# A nanobody against a YafQ family toxin

The surface this nanobody covers is a mostly helical face of a type II toxin-antitoxin system YafQ family toxin from Actinomycetota. Hydrophobic side chains lie between a lysine and an acidic edge, and the binder lays its CDR3 loop across them.

Target sequence: MLRVAYTAKFQRDVKRLKKKHYDLGPLEALIDLVAQNTPEALEELRRRHNMHDLKGEWSGSRECHVANAGDWLVIWRDEDTFVIFQRTGSHDDLFR

Starting nanobody: QVQLVESGGGLVQAGGSLRLSCAASGRTSSISTMGWFRQAQGKEREFVATISWSDGSTYYTNSVKGRFTISRDDATNTVYLQMNSLKPEDTAIYYCAAFEGYSSTGGQISLFWDYWGQGTQVTVSS

Predicted starting complex, target first:
């Protein structure tokens, strides 16, 4: 399992989701799945969460959907020994 | 603002029991989940047990299942952790915590928790 870190923006995003009364359970499950970093976990992220690499200014980061085809995204960057969660929220929240 | 005060920690022999209490005061009406985390010397803080006000669900870390029981008293905004069959590896500072919001998986990530107590030491001697 990789160590997990959170950016200040991710922490603010979580507070915003709380104010919107989101169920944080799916986000907890997703964070755990990303931190596992096993072939099985990565396949689940691709298949059930539409995980993909980002491009442009986000190059080196990955994105997935927290739940079914909803507008709840998570962005993180993989490092060798840890993962850093960068953003979470709707497409509009993350990409203006 | 919410304040959390733990009590009930101490020194106990392996196989013994302790009951921790956590009283919440202040603006407690927005609290939806309370629970316990612990931190052993040189380790990261880990969740131990959580209880949700919204649906009464309880969650336990694997190493304490069957030995620890979390419960609540809504009238006094107090959460209890009954710790039975204590082992030396249960030695840690135990922190009461609370958060505003909801998690269907128990709130196991410390980042989600808004309020923290000062901690109470539990020491289990062999």
């Amino acid at each position: 399992m990789l160590r997990v870190a959170y950016t200040a923006k991710f922490q603010r995003d979580v507070k915003r989701l709380k104010k919107k009364h989101y169920d944080l359970g799916p986000l907890e499950a997703l964070i755990d799945l990303v931190a596992q970093n096993t072939p099985e976990a990565l396949e689940e992220l691709r298949r059930r969460h539409n995980m993909h690499d980002l491009k442009g200014e986000w190059s080196g980061s990955r994105e997935c959907h927290v739940a079914n085809a909803g507008d709840w995204l998570v962005i993180w960057r993989d490092e060798d020994t840890f993962v850093i969660f960068q953003r979470t929220g709707s497409h509009d929240d993350l990409f203006r | 603002q919410v304040q959390l005060v733990e009590s009930g920690g101490g020194l106990v022999q392996a196989g013994g029991s302790l009951r921790l209490s956590c009283a919440a005061s202040g603006r407690t009406s927005s609290i939806s989940t309370m629970g316990w985390f612990r931190q052993a010397q040189g380790k990261e803080r880990e969740f131990v047990a959580t209880i949700s006000w919204s649906d009464g669900s309880t969650y336990y870390t694997n190493s304490v299942k069957g030995r620890f029981t979390i419960s609540r008293d809504d009238a006094t905004n107090t959460v209890y952790l009954q710790m039975n069959s204590l082992k030396p590896e249960d030695t840690a500072i135990y922190y009461c915590a609370a958060f505003e919001g909801y998690s269907s998986t128990g709130g196991q990530i410390s980042l989600f928790w808004d309020y923290w107590g000062q901690g109470t030491q539990v020491t289990v001697s062999s």

Numbering runs sequentially along each chain, not by an antibody scheme. Every structure and change in binding here is predicted, not measured. Each design edits the best binder so far, called the template, and is compared with it.

## CDR3 across the helical face

Problem. Binder T105 rests on target G25 and hydrogen-bonds to E28. Is the binder predicted to be worse after T105→S?

Solution. No, it is predicted to bind about the same, and the template stays. Serine touches both residues and bonds to the G25 backbone instead, so the threonine methyl seems dispensable.

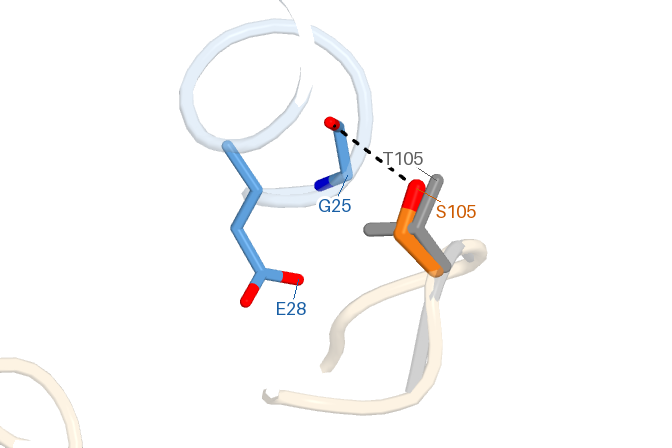
T105→S beside target G25 and E28, with the old side chain gray, the new one orange and the target blue. Throughout, dashed lines are the polar contacts of just the one model drawn; the discussion ignores those that don't recur across predictions.

Problem. Binder F112 lies against target V14, L24, L27 and E28, and its backbone bonds to K18. If the budget covers only predicted improvements, does F112→A qualify?

Solution. It doesn't; predicted binding goes down. Alanine keeps the backbone bond but loses the packing, probably leaving hydrophobic surface uncovered.

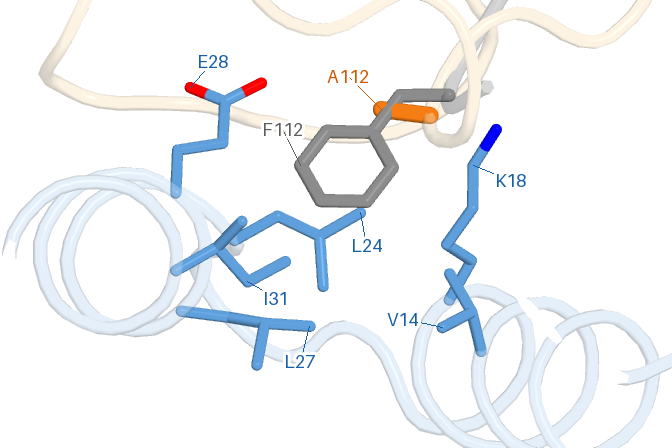
F112→A among target V14, K18, L24, L27 and E28.

Problem. Binder E100 only grazes target K18. Is the E100→R variant predicted to be the better binder?

Solution. No, it is predicted far worse, and no reliable binding position emerges. Losing an acid near the lysine, or adding bulk, may be responsible.

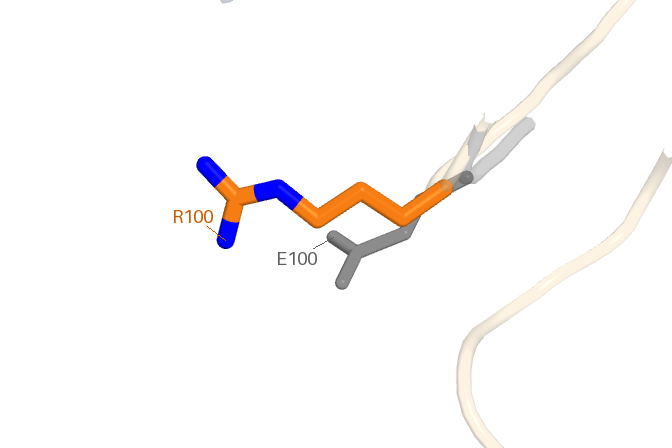
E100→R laid onto the template's pose, with no target residue close enough to draw.

Problem. Binder S104 hydrogen-bonds to target D23 through both backbone and side chain. Is predicted binding worse or better with S104→D?

Solution. Much worse, and the model cannot place the binder with confidence. Aspartate presumably cannot replace the hydroxyl as a donor, and it brings like charges together.

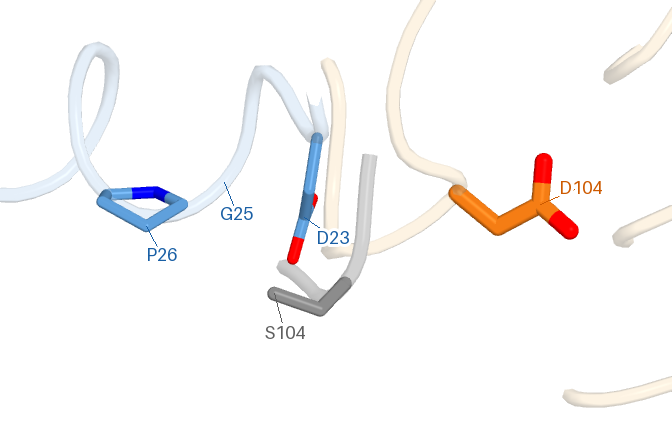
S104→D laid onto the template's pose, near target D23, G25 and P26.

Problem. Return to binder E100, at the fringe of target K18. Is E100→W favourable or unfavourable for predicted binding?

Solution. Strongly unfavourable, again without a dependable pose. Like arginine, tryptophan removes the acid and adds bulk, and the slight original contact cannot tell us which matters.

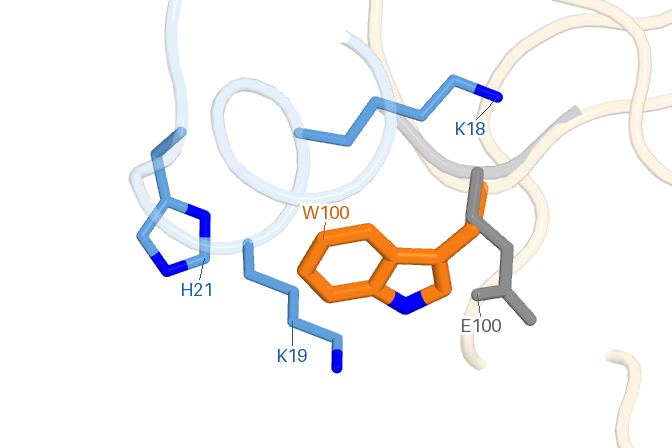
E100→W laid onto the template's pose, near target K18, K19 and H21.

## The hydrophobic patch and its rim

Problem. Binder I109 touches target E28 and I31, with a backbone bond to E28, while F112 covers V14, L24, L27 and E28. Is the binder predicted to be worse after I109→Y and F112→L together?

Solution. No, it is predicted to bind better, and both edits enter the template. Y109 keeps the old contacts and also reaches D32, packing against it and hydrogen-bonding to it. L112 still covers L24 and E28 and keeps the backbone bond to K18. The added reach plausibly helps, but neither edit can be credited alone.

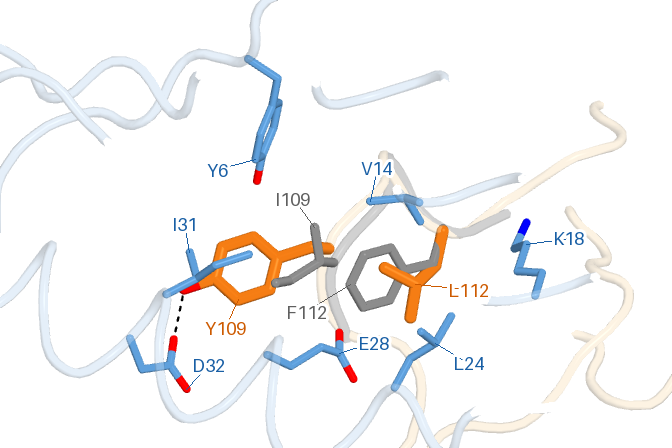
I109→Y and F112→L with target K18, L24, E28, I31 and D32.

Problem. In this new template, binder T105 still touches target G25 and bonds to E28. With budget only for predicted gains, does T105→S qualify now?

Solution. It doesn't; predicted binding is flat, so threonine stays. Serine again bonds to the G25 backbone, suggesting that either small hydroxyl residue serves.

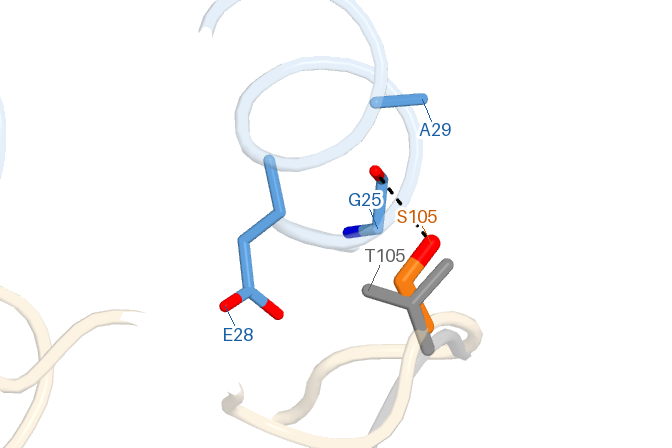
T105→S beside target G25, E28 and A29.

Problem. Binder L111 nestles against target Y6, F10, Q11 and V14. Is the L111→I variant predicted to be the better binder?

Solution. Yes, predicted better, and I111 is carried forward. It touches the same residues, while binder E100 gains a backbone bond to target K18. Branching nearer the backbone may fit the patch more snugly or steady the loop.

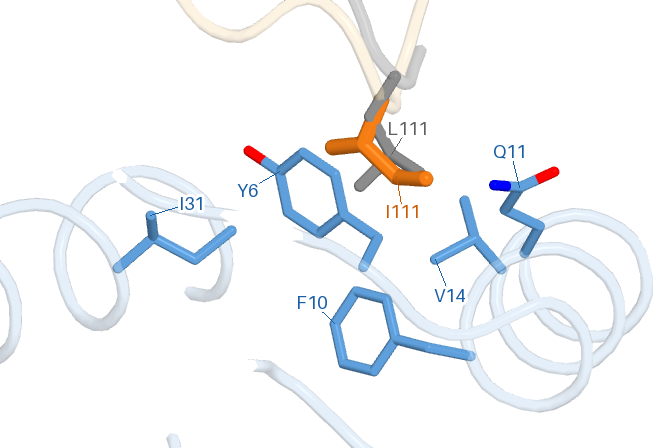
L111→I against target Y6, F10, Q11 and V14.

Problem. Binder S103 touches target L24 and bonds to E28, while Y109 spans E28, I31 and D32. Is predicted binding worse or better with S103→N and Y109→F?

Solution. Much worse, and the pose shifts. N103 bonds instead to K18 and the Y22 backbone, while F109 leaves D32 and settles among Y6, F10, V14, L27, E28 and I31. The template's salt bridge from framework E44 to target R3 also goes. The lost hydroxyls may have kept the loop in register, though their effects cannot be separated.

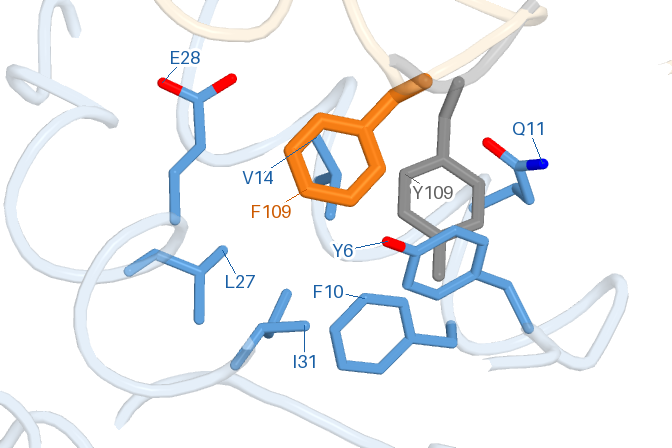
Y109→F near target Y6, F10, V14 and I31, with the old binder laid onto the new pose.

## The polar edges and the base of CDR3

Problem. Binder S104 still holds target D23 by backbone and side chain. Is S104→Y favourable or unfavourable for predicted binding?

Solution. Strongly unfavourable. Tyrosine leaves D23 for G25 and E28, and binder Y102 loses its backbone pairing with target L24. Although the new hydroxyl bonds to E28, it probably sits too far out to do serine's job.

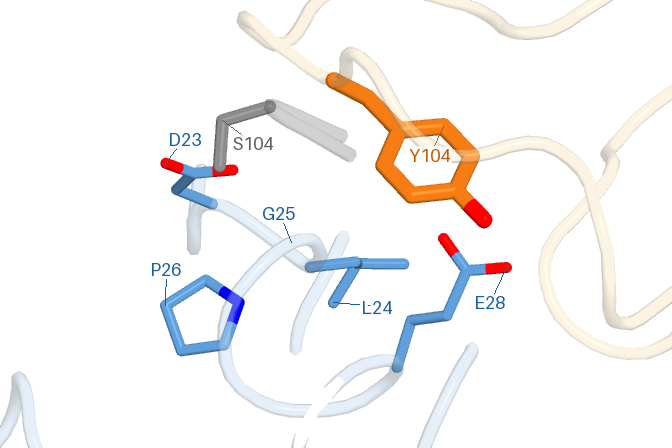
S104→Y near target D23, L24, G25 and E28.

Problem. Binder F99 just brushes target K18, and the G107 backbone bonds to E28. Is the binder predicted to be worse after F99→W and G107→Y?

Solution. Yes, it is predicted to bind far worse, with no trustworthy pose. Added bulk may distort the loop, but this pair alone cannot say where.

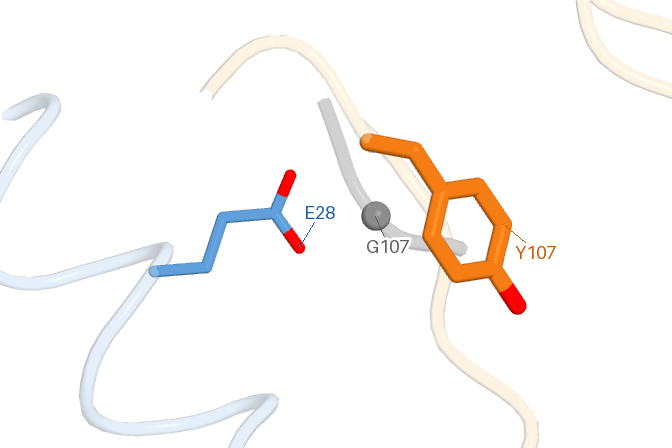
G107→Y beside target E28.

Problem. Binder W113 makes no lasting contact with the target. Does W113→Y qualify for a budget reserved for predicted improvements?

Solution. It qualifies; predicted binding goes up, and Y113 joins the template. Tyrosine makes no lasting contact either, so the contacts do not explain the gain. An effect on loop shape is one possibility.

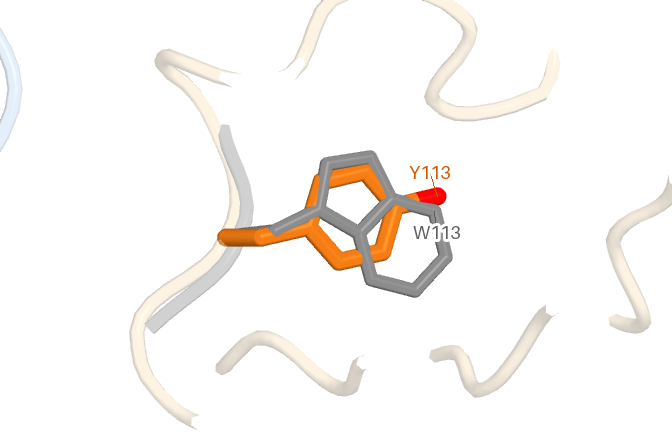
W113→Y, with no target residue close enough to draw.

Problem. Binder L112 covers target L24 and E28, with a backbone bond to K18, and D114 forms a salt bridge with K18. Is the variant with L112→G and D114→E predicted to be the better binder?

Solution. No, predicted far worse. Both links to K18 survive, but the packing at 112 disappears, as does the backbone bond from binder Y109 to target E28. The earlier alanine result makes lost packing a likely cause, though E114 may contribute.

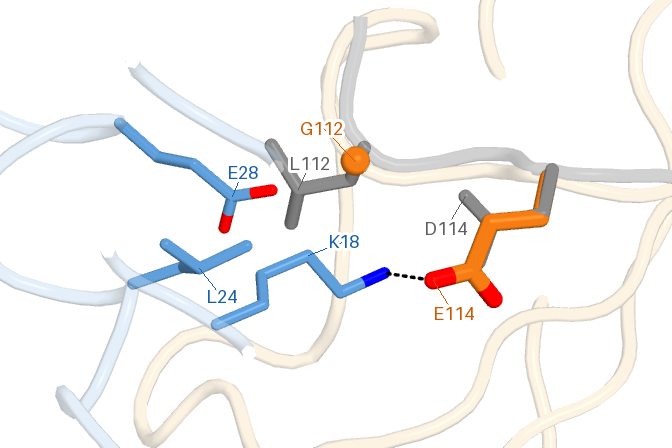
L112→G and D114→E with target K18, L24 and E28.

Problem. Binder F99 skims target K18, while D114 pairs with its charge. Is predicted binding worse or better with F99→H and D114→N?

Solution. Much worse. H99 has no persistent contact, N114 hardly reaches K18, and the bridge from binder E44 to target R3 is lost. Removing the charge at 114 is a plausible cause, but the histidine may share the blame.

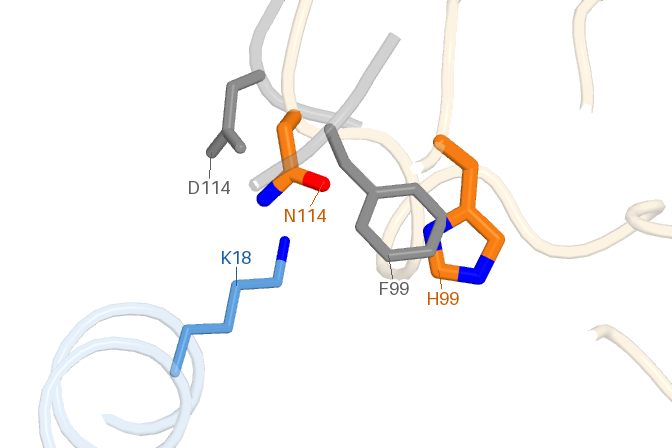
F99→H and D114→N near target K18.

## The turn over D23 and E28

Problem. Consider again binder S104 and its hydrogen bonds to target D23. Is S104→V favourable or unfavourable for predicted binding?

Solution. Strongly unfavourable. Valine leaves D23 to rest on E28, and binder Y102 again loses its pairing with target L24. With aspartate and tyrosine, this suggests the site needs a hydrogen-bond donor on a short side chain.

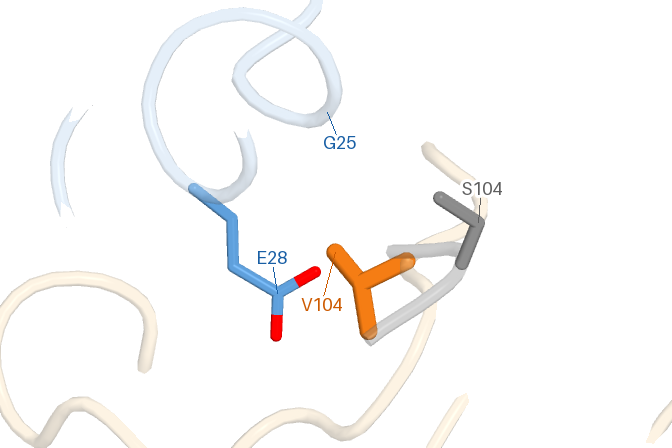
S104→V near target G25 and E28, with the old binder laid onto the new pose.

Problem. Binder G107 meets target E28 through a backbone hydrogen bond. Is the binder predicted to be worse after G107→W?

Solution. Yes, it is predicted to bind far worse. Tryptophan scarcely touches E28, and binder Y109 also loses its backbone bond there. The turn may have no room for a side chain.

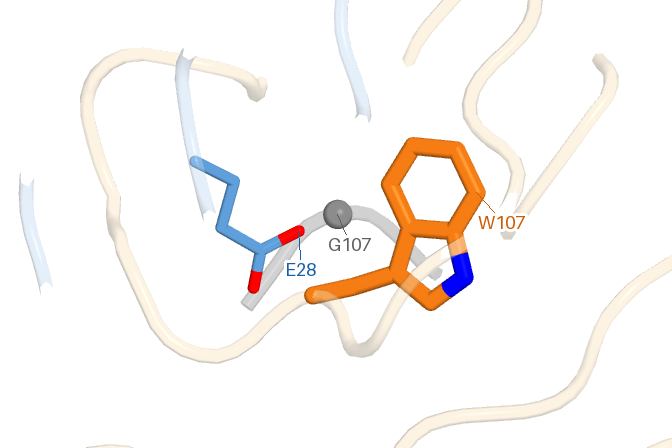
G107→W beside target E28.

Problem. Take the same binder glycine, bonded to target E28. If only predicted gains earn a place in the budget, does G107→N qualify?

Solution. It doesn't; predicted binding falls steeply. Asparagine keeps its own backbone bond to E28, yet that of binder Y109 is lost. Even a modest side chain seems to disturb the turn.

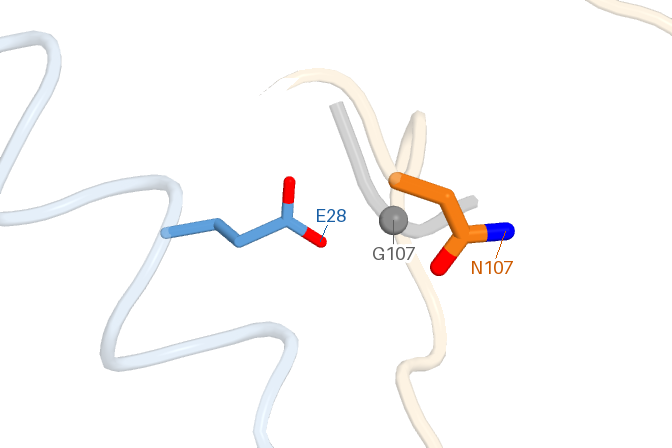
G107→N beside target E28.

Problem. Binder G107 still offers its backbone to target E28. Is the G107→Y variant, with F99 unchanged, predicted to be the better binder?

Solution. No, predicted far worse, with no credible placement on the target. This edit alone is therefore enough to account for the earlier pair's result. The turn probably relies on glycine's small size or backbone freedom.

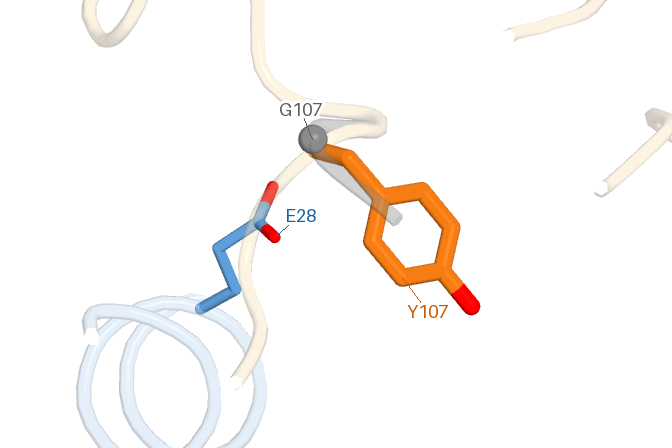
G107→Y laid onto the template's pose, beside target E28.

## What this target wants

The best design carries I109→Y, L111→I, F112→L and W113→Y. It is predicted to bind far better than the starting nanobody, with a confidently modelled interface.

Final sequence: QVQLVESGGGLVQAGGSLRLSCAASGRTSSISTMGWFRQAQGKEREFVATISWSDGSTYYTNSVKGRFTISRDDATNTVYLQMNSLKPEDTAIYYCAAFEGYSSTGGQYSILYDYWGQGTQVTVSS

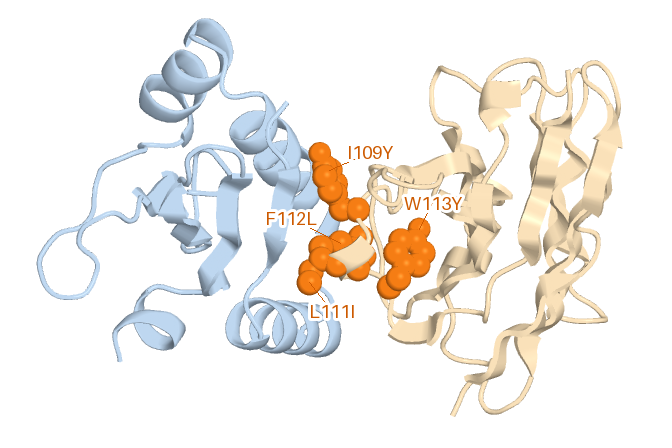
The final complex, with the target pale blue, the binder pale orange and the side chains that differ from the start as orange spheres.

Along the target's acidic edge, the predictions favor small residues that hydrogen-bond closely. Binder S104 holds D23, while S103, T105 and the backbone from G107 to Y109 gather around E28. Position 105 accepts serine or threonine, and tyrosine at 109 extends the contact to D32.

On the hydrophobic patch, they favor isoleucine at binder 111 against target Y6, F10 and V14, and a substantial hydrophobic side chain at 112 over L24. They also favor tyrosine over tryptophan at 113, for reasons the contacts leave open. Binder acids complete the modelled interface, with D114 pairing with target K18 and E44 with R3.

The predictions argue against adding a side chain at binder 107, trading S104 for an acidic, bulky or nonpolar residue, stripping the side chain from 112, or replacing E100 with something large.